The target is a lipocalin-like domain-containing protein from Algoriphagus.

Target sequence: MKKLLFFCSLMMFFSCDKEKSEENFIVGDWTLVEIYNPWTGTSSSENLSDFFQTYQFMSDGTFKKTRKSEGEELKEATGVYTLEDVPLYSSSDAKLFIYLTFTAGDDIYNNCGDPDEELLTLRFSNKLSNFSATPCDGAGYTFEKD

Starting binder sequence: SKELLKLMIDIYLVYQRLFARKMGQAIAEVEYYKRNGENPKEAEEEAKALYKRRTKMLEAYERYIARLANQ

Predicted starting complex, target first:
């Protein structure tokens, strides 16, 4: 137990300054602006009023996601998020990984991994992307901060 | 579109490691249940499901790599 507690404290020191800077930028409201189709390799940014998603990130480490498809009721879910560095092997324009865990609400997560989870990417363009379903040929979604 | 393909590859590599770890855990659970005289069937079905999911992701990854090379 003492070794584990010491190790956790050390890890917190290495992440502190970066996490605080990126967390400040992430806090706020984000709106869907682009849908990527991995089958065709094409994106669409038109007529998103028919299909519409948002994230809201709070400084206490919680988030809210909404989704509204044409002809359906508004769906909402909430949970907690954590930040991690992008792996050194990455060649993309990702600058931060954001791990979401859904704890309440509708089943609106979009991923290929475990239920109730999503992996988001903050990019150097300052856009936020959810490509966590693309490994199983699901759509990729990109958001801009309001 | 190159940056989006690279982003998909990042996500794939995260999930590839995740599913490798889950496969190891599932195999260890099967062995544990067999050793303790318990029914391993649920753990065996989990391992099969993980294998199928990992295989589908590899097929998608191969398409993304080929697409990136052919830009």

All structures and binding effects described here come from computation, not from experiment.

## Design 1: R53K+K56L+R63L+R67I

These four mutations badly underperformed the starting binder, the first parent, in silico. The binder's R53 had hydrogen-bonded to the target backbone at C112 and G113, and R67 at P38 and W39, while R63 formed a salt bridge with target D137. The mutant could not be placed reliably, perhaps because these polar anchors were gone.

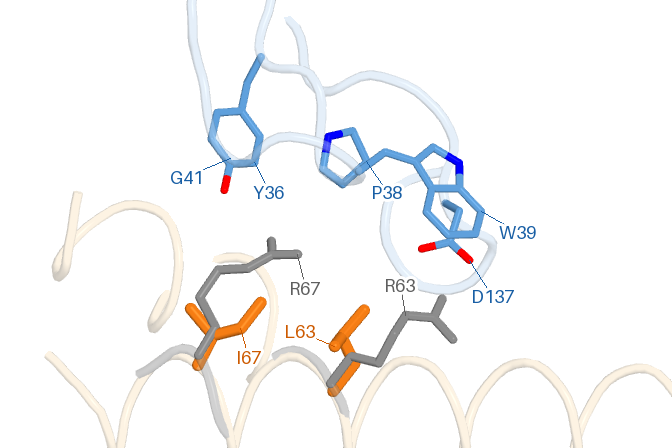
R67I and R63L overlaid on the parent's pose, with old side chains gray, new ones orange and target residues, including P38, W39 and D137, blue. The close-ups each come from a single predicted structure, whose polar contacts are dashed; only those that persist from model to model count as bonds in the text.

## Design 2: L5I+V14A+Y15E+Y64F

This set was computed to be strongly unfavorable. Binder V14 had rested on target F97 and L119, and the two tyrosines had hydrogen-bonded to the target backbone at S132 and T134. The binder adopted a different pose, with no mutated position in steady contact.

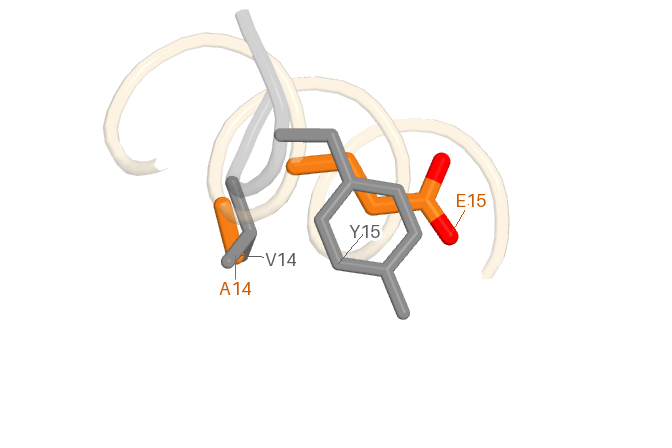
Y15E and V14A, with the parent overlaid on the new pose and no target residue close enough to draw.

## Design 3: Y15T+K22Y+R63K+R67F

In silico, this variant underperformed by a wide margin. It replaced the binder's Y15 ring, which lay against target C112 and P135, and the K22 charge that paired with target D114. No dependable pose emerged to show which change mattered.

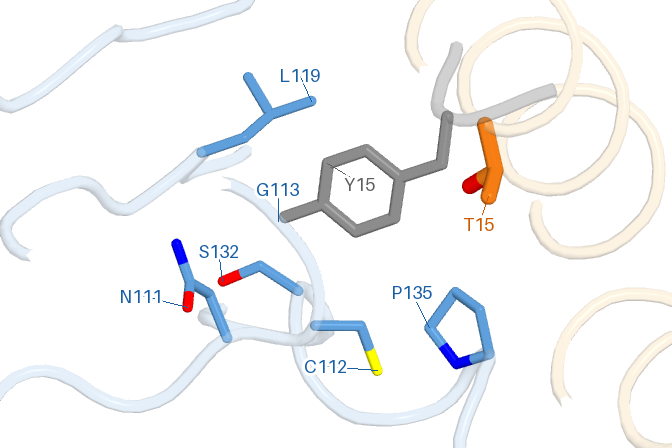
Y15T overlaid on the parent's pose, near target C112, S132 and P135.

## Design 4: M8L

M8L was computed to be about neutral and was not kept. Leucine touched target Y36, F131 and T134 just as methionine had, consistent with one hydrophobic side chain standing in for another.

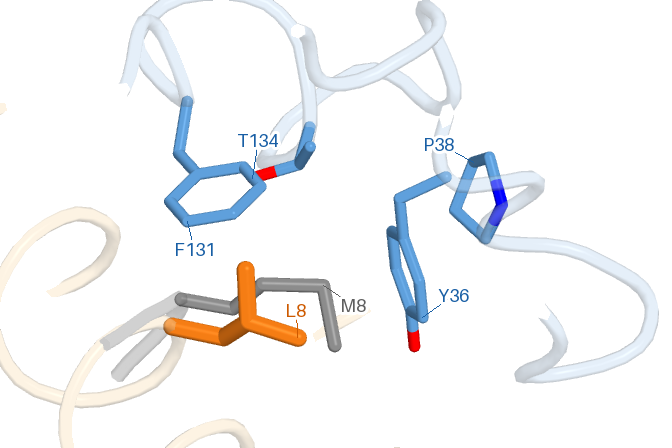
M8L beside target Y36, F131 and T134.

## Design 5: D10W

On its own, D10W was computed to be highly unfavorable. The aspartate had hydrogen-bonded to target S90 and S92, whereas tryptophan found no stable partner and the binder docked differently. A bulky ring probably cannot replace a compact acceptor between two serines.

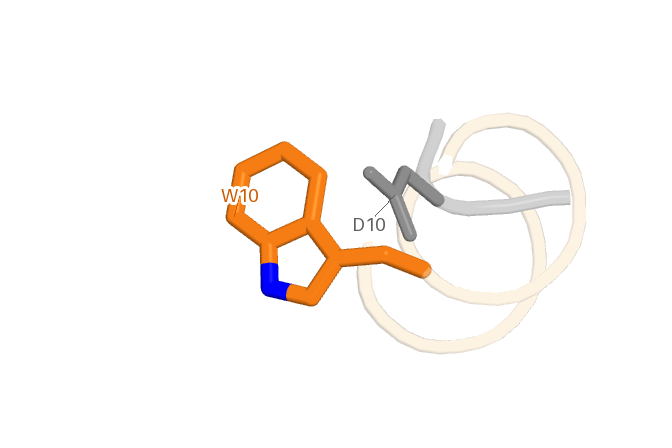
D10W, with the parent overlaid on the new pose and no target residue within drawing range.

## Design 6: D10S+L13I+Y15L+R67A

The parent far outperformed this combination in silico. All four binder positions had been engaged, including D10 with the target serines and L13 with target Y89. Losing the aspartate is one plausible cause, but the predicted complex was too uncertain to tell.

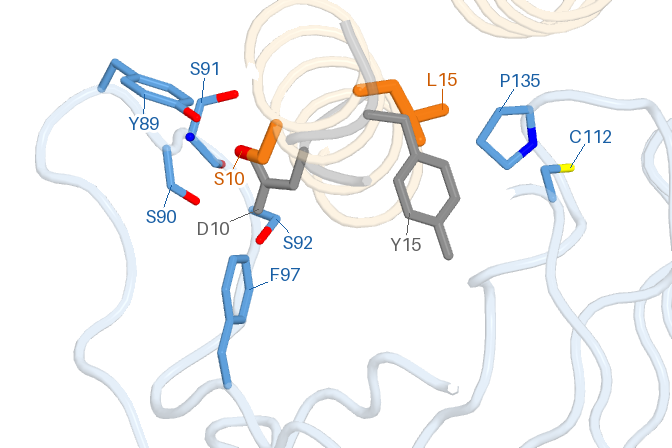
Y15L and D10S overlaid on the parent's pose, near target S90, S92, C112 and P135.

## Design 7: L4D

L4D roughly matched the parent in silico and was set aside. Like leucine, aspartate lay against target Y36 and F131. It added a salt bridge to target R123 but sat near the negative target E34, so attraction and repulsion may have cancelled.

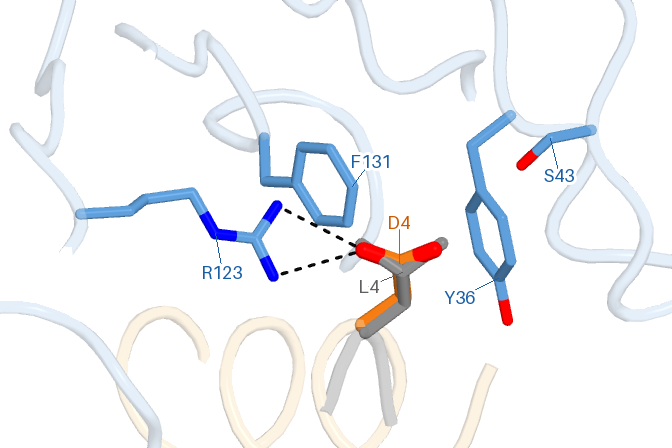
L4D beside target Y36, R123 and F131.

## Design 8: I11M+V14L+R53T+R67Y

Together, these mutations were computed to be very unfavorable. Binder I11 and V14 had covered a hydrophobic patch including target F97, L119 and F131, while both arginines bonded to the target backbone. Without a trustworthy pose, disturbed packing could not be distinguished from lost hydrogen bonds.

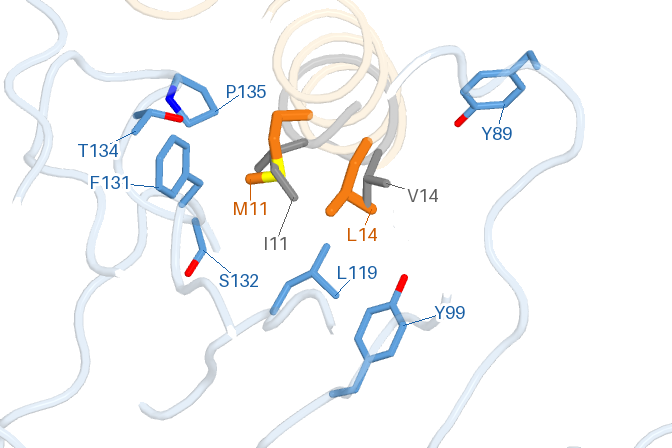
I11M and V14L overlaid on the parent's pose, near target Y99, L119 and F131.

## Design 9: R17I

R17I made little difference in silico, so the parent stayed. The arginine's hydrogen bond to target Y89 disappeared, and isoleucine made no lasting contact. That bond seemed dispensable in this pose, although new packing between binder Y12 and target P135 may have compensated.

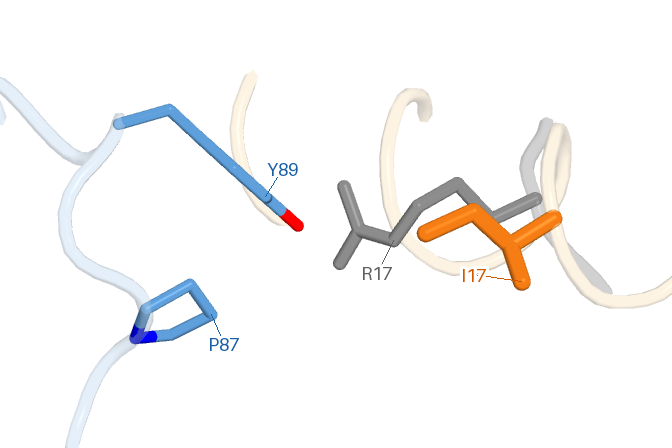
R17I near target P87 and Y89.

## Design 10: D10L+R17M+R53Y+A60H

This design underperformed severely in silico. It gave up the binder aspartate that bonded to target S90 and S92 and the arginine that reached target C112 and G113. Either loss could have contributed, but there was no reliable placement to examine.

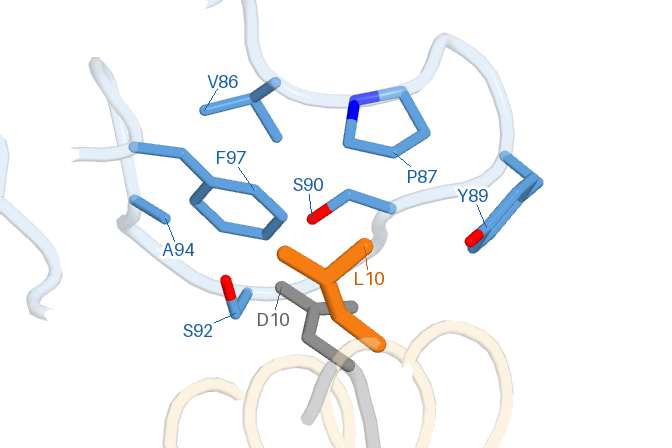
D10L overlaid on the parent's pose, near target S90, S92 and F97.

## Design 11: M8E

M8E greatly outperformed the starting binder in silico and became the parent. Methionine had leaned on target Y36, F131 and T134; glutamate kept the F131 contact and hydrogen-bonded to T134. Leucine, which had changed little, cannot make that bond, suggesting that the polar tip mattered.

The pose also shifted. Binder D10 gained packing against target P87 and F97, and binder E3 left target D93, giving up a backbone hydrogen bond but escaping a like charge. Some of the gain may have come from this repositioning.

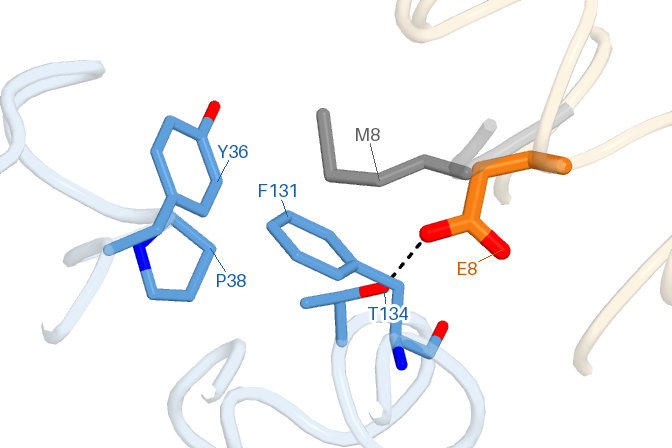
M8E beside target Y36, F131 and T134.

## Design 12: L18H

Against the new parent, L18H was computed to be strongly unfavorable. Leucine had nestled against target E84 and Y99, but the more polar histidine bonded to target D114 instead. The binder shifted and its E8 lost the bond to target T134, so the leucine probably helped hold the pose.

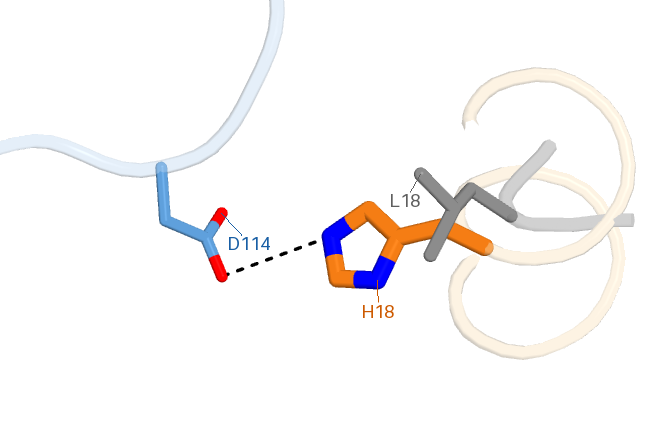
L18H near target D114, with the parent overlaid on the new pose.

## Design 13: R17S

R17S underperformed sharply in silico. Since M8E, binder R17 had formed a salt bridge with target E84 and a hydrogen bond to the target's D85 backbone. Serine reached neither, and the pose moved. An arginine that was replaceable earlier had apparently become important once it had new partners.

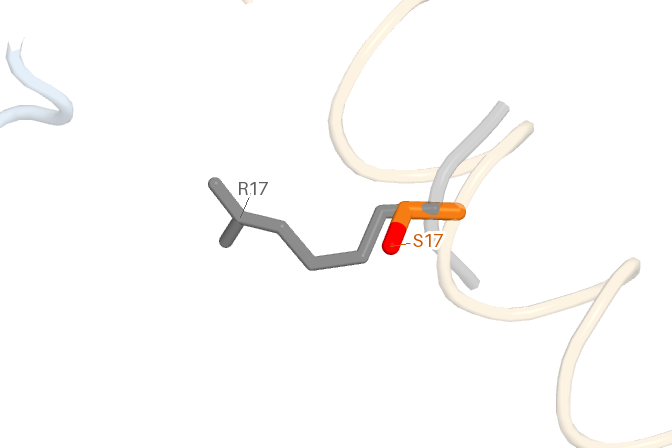
R17S, with the parent overlaid on the new pose and no target residue near enough to show.

## Design 14: V14A+K22V+M57P+A60S

These changes were computed to be unfavorable. At binder position 14, alanine still touched target F97 and gained a backbone bond to Y99, but lost valine's packing with E84, P87 and L119. K22V removed a salt bridge to target E117, and proline may have strained the binder's second helix, so the cost could have been shared.

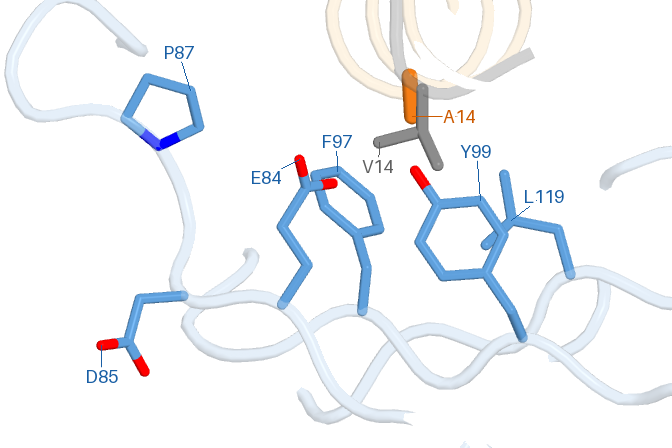
V14A among target E84, P87, F97, Y99 and L119.

## Design 15: L7Y+V14F+L18M+R54I

Here the variant underperformed heavily in silico. Both new rings found contacts, including a hydrogen bond from binder Y7 to target T121. However, R54I erased a salt bridge with target D114, and binder D10 lost packing with target P87 and S90. The added bulk may have unsettled neighboring interactions.

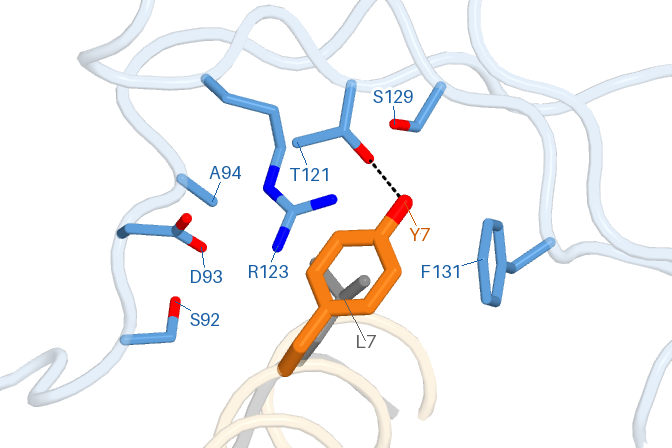
L7Y beside target T121, R123 and F131.

## Design 16: Y15A+K22E+L50I+Y64R

The computed effect was close to neutral, and the parent was retained. Binder position 15 lost most of its packing with target L119 and S132, and position 22 let go of target Y99 and E117. Binder R64 kept tyrosine's contacts with target T134 and P135 and added a hydrogen bond to Y36, possibly offsetting those losses.

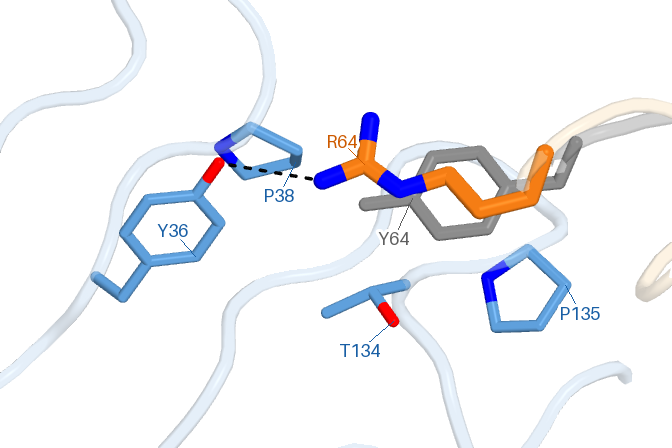
Y64R beside target Y36, T134 and P135.

## Design 17: Y15D

Y15D alone was computed to be highly unfavorable. Tyrosine had covered target L119 and S132, while aspartate only grazed P135, in a shifted pose lacking the bond from binder E8 to target T134. Because alanine had been tolerated in combination, a charge on a short side chain near hydrophobic L119 seemed a likelier cause than the missing ring.

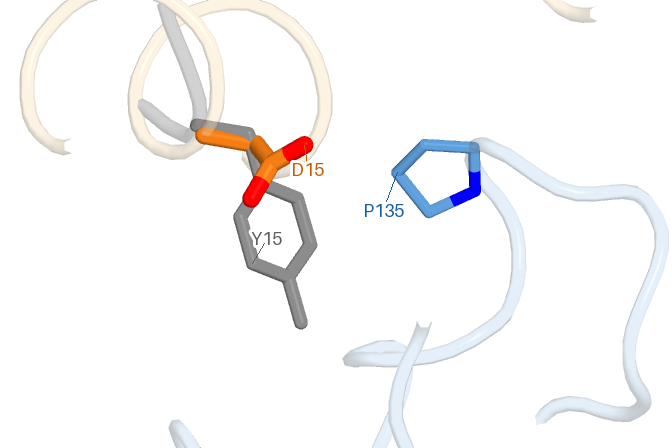
Y15D near target P135, with the parent overlaid on the new pose.

## Design 18: K6D+L7E+Y15E+R54N

This combination outperformed the parent in silico and replaced it. Where binder L7 had offered only packing, glutamate formed a salt bridge with target R123 and a hydrogen bond to S129, a natural match for that basic, polar spot.

Binder D6 stayed against target S91 and S92, and N54 held target D114 through a hydrogen bond in place of a salt bridge. Unlike aspartate, binder E15 still packed against target L119, perhaps because its extra carbon kept the charge farther away. None of the four was tested alone, so the credit belonged to the set.

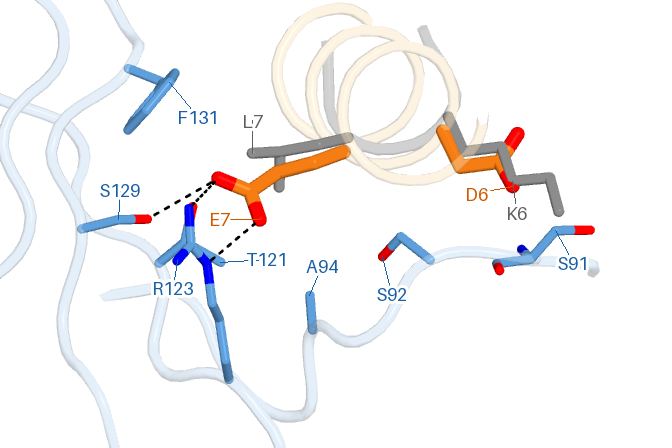
L7E and K6D near target S91, S92, T121, R123 and S129.

## Design 19: R53Y

R53Y was computed to be very unfavorable and was dropped. Tyrosine preserved the packing against target D114 and P115 but could not replace arginine's salt bridge to D114. Binder K22 lost its bridge to the same residue, suggesting that this acidic spot needed positive charge as well as coverage.

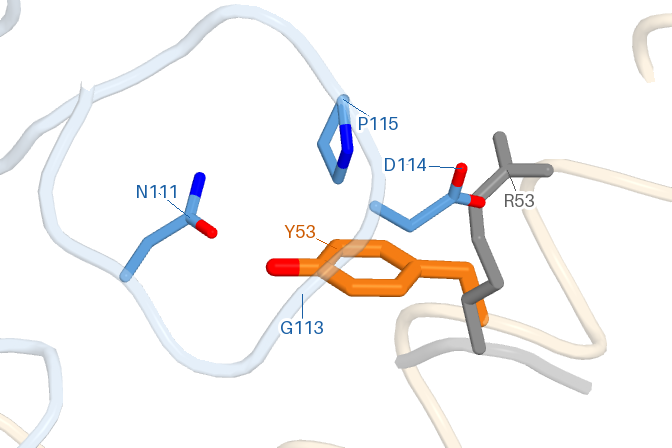
R53Y beside target G113, D114 and P115.

## What this target wants

Design 18 was the best overall, carrying K6D+L7E+M8E+Y15E+R54N. It far outperformed the starting binder in silico, with a confidently predicted interface.

Final binder sequence: SKELLDEEIDIYLVEQRLFARKMGQAIAEVEYYKRNGENPKEAEEEAKALYKRNTKMLEAYERYIARLANQ

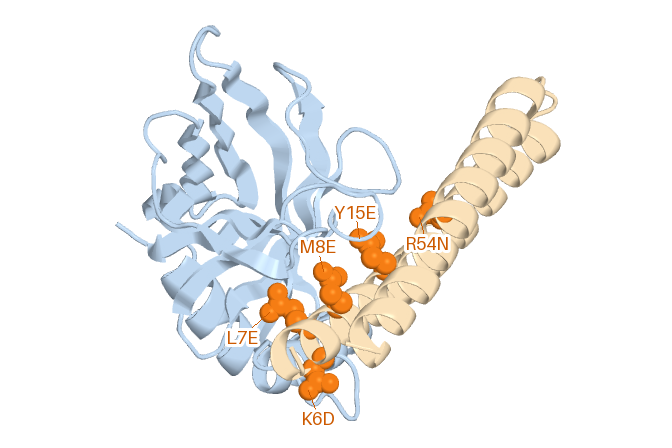
The final complex, with the target pale blue, the binder pale orange and side chains that differ from the start as orange spheres.

The predictions favor a center of modestly sized hydrophobic side chains on the binder's first helix. I11, L13, V14 and L18 together cover target P87, F97, Y99, L119 and F131. On the second helix, binder Y61 and Y64 rest against target P135.

Around that center, they favor matched polar partners. Acidic binder residues suit position 7 (target R123 and S129), position 8 (target T134) and position 10 (target S90 and S92). Basic binder residues suit the target's acids, with R17 and R21 facing target E84, and K22 and R53 facing target D114.

The computed results argue against a bulky ring at binder position 10, aspartate at 15, histidine in place of leucine at 18 and, in the final pose, giving up the arginine at 17 or 53.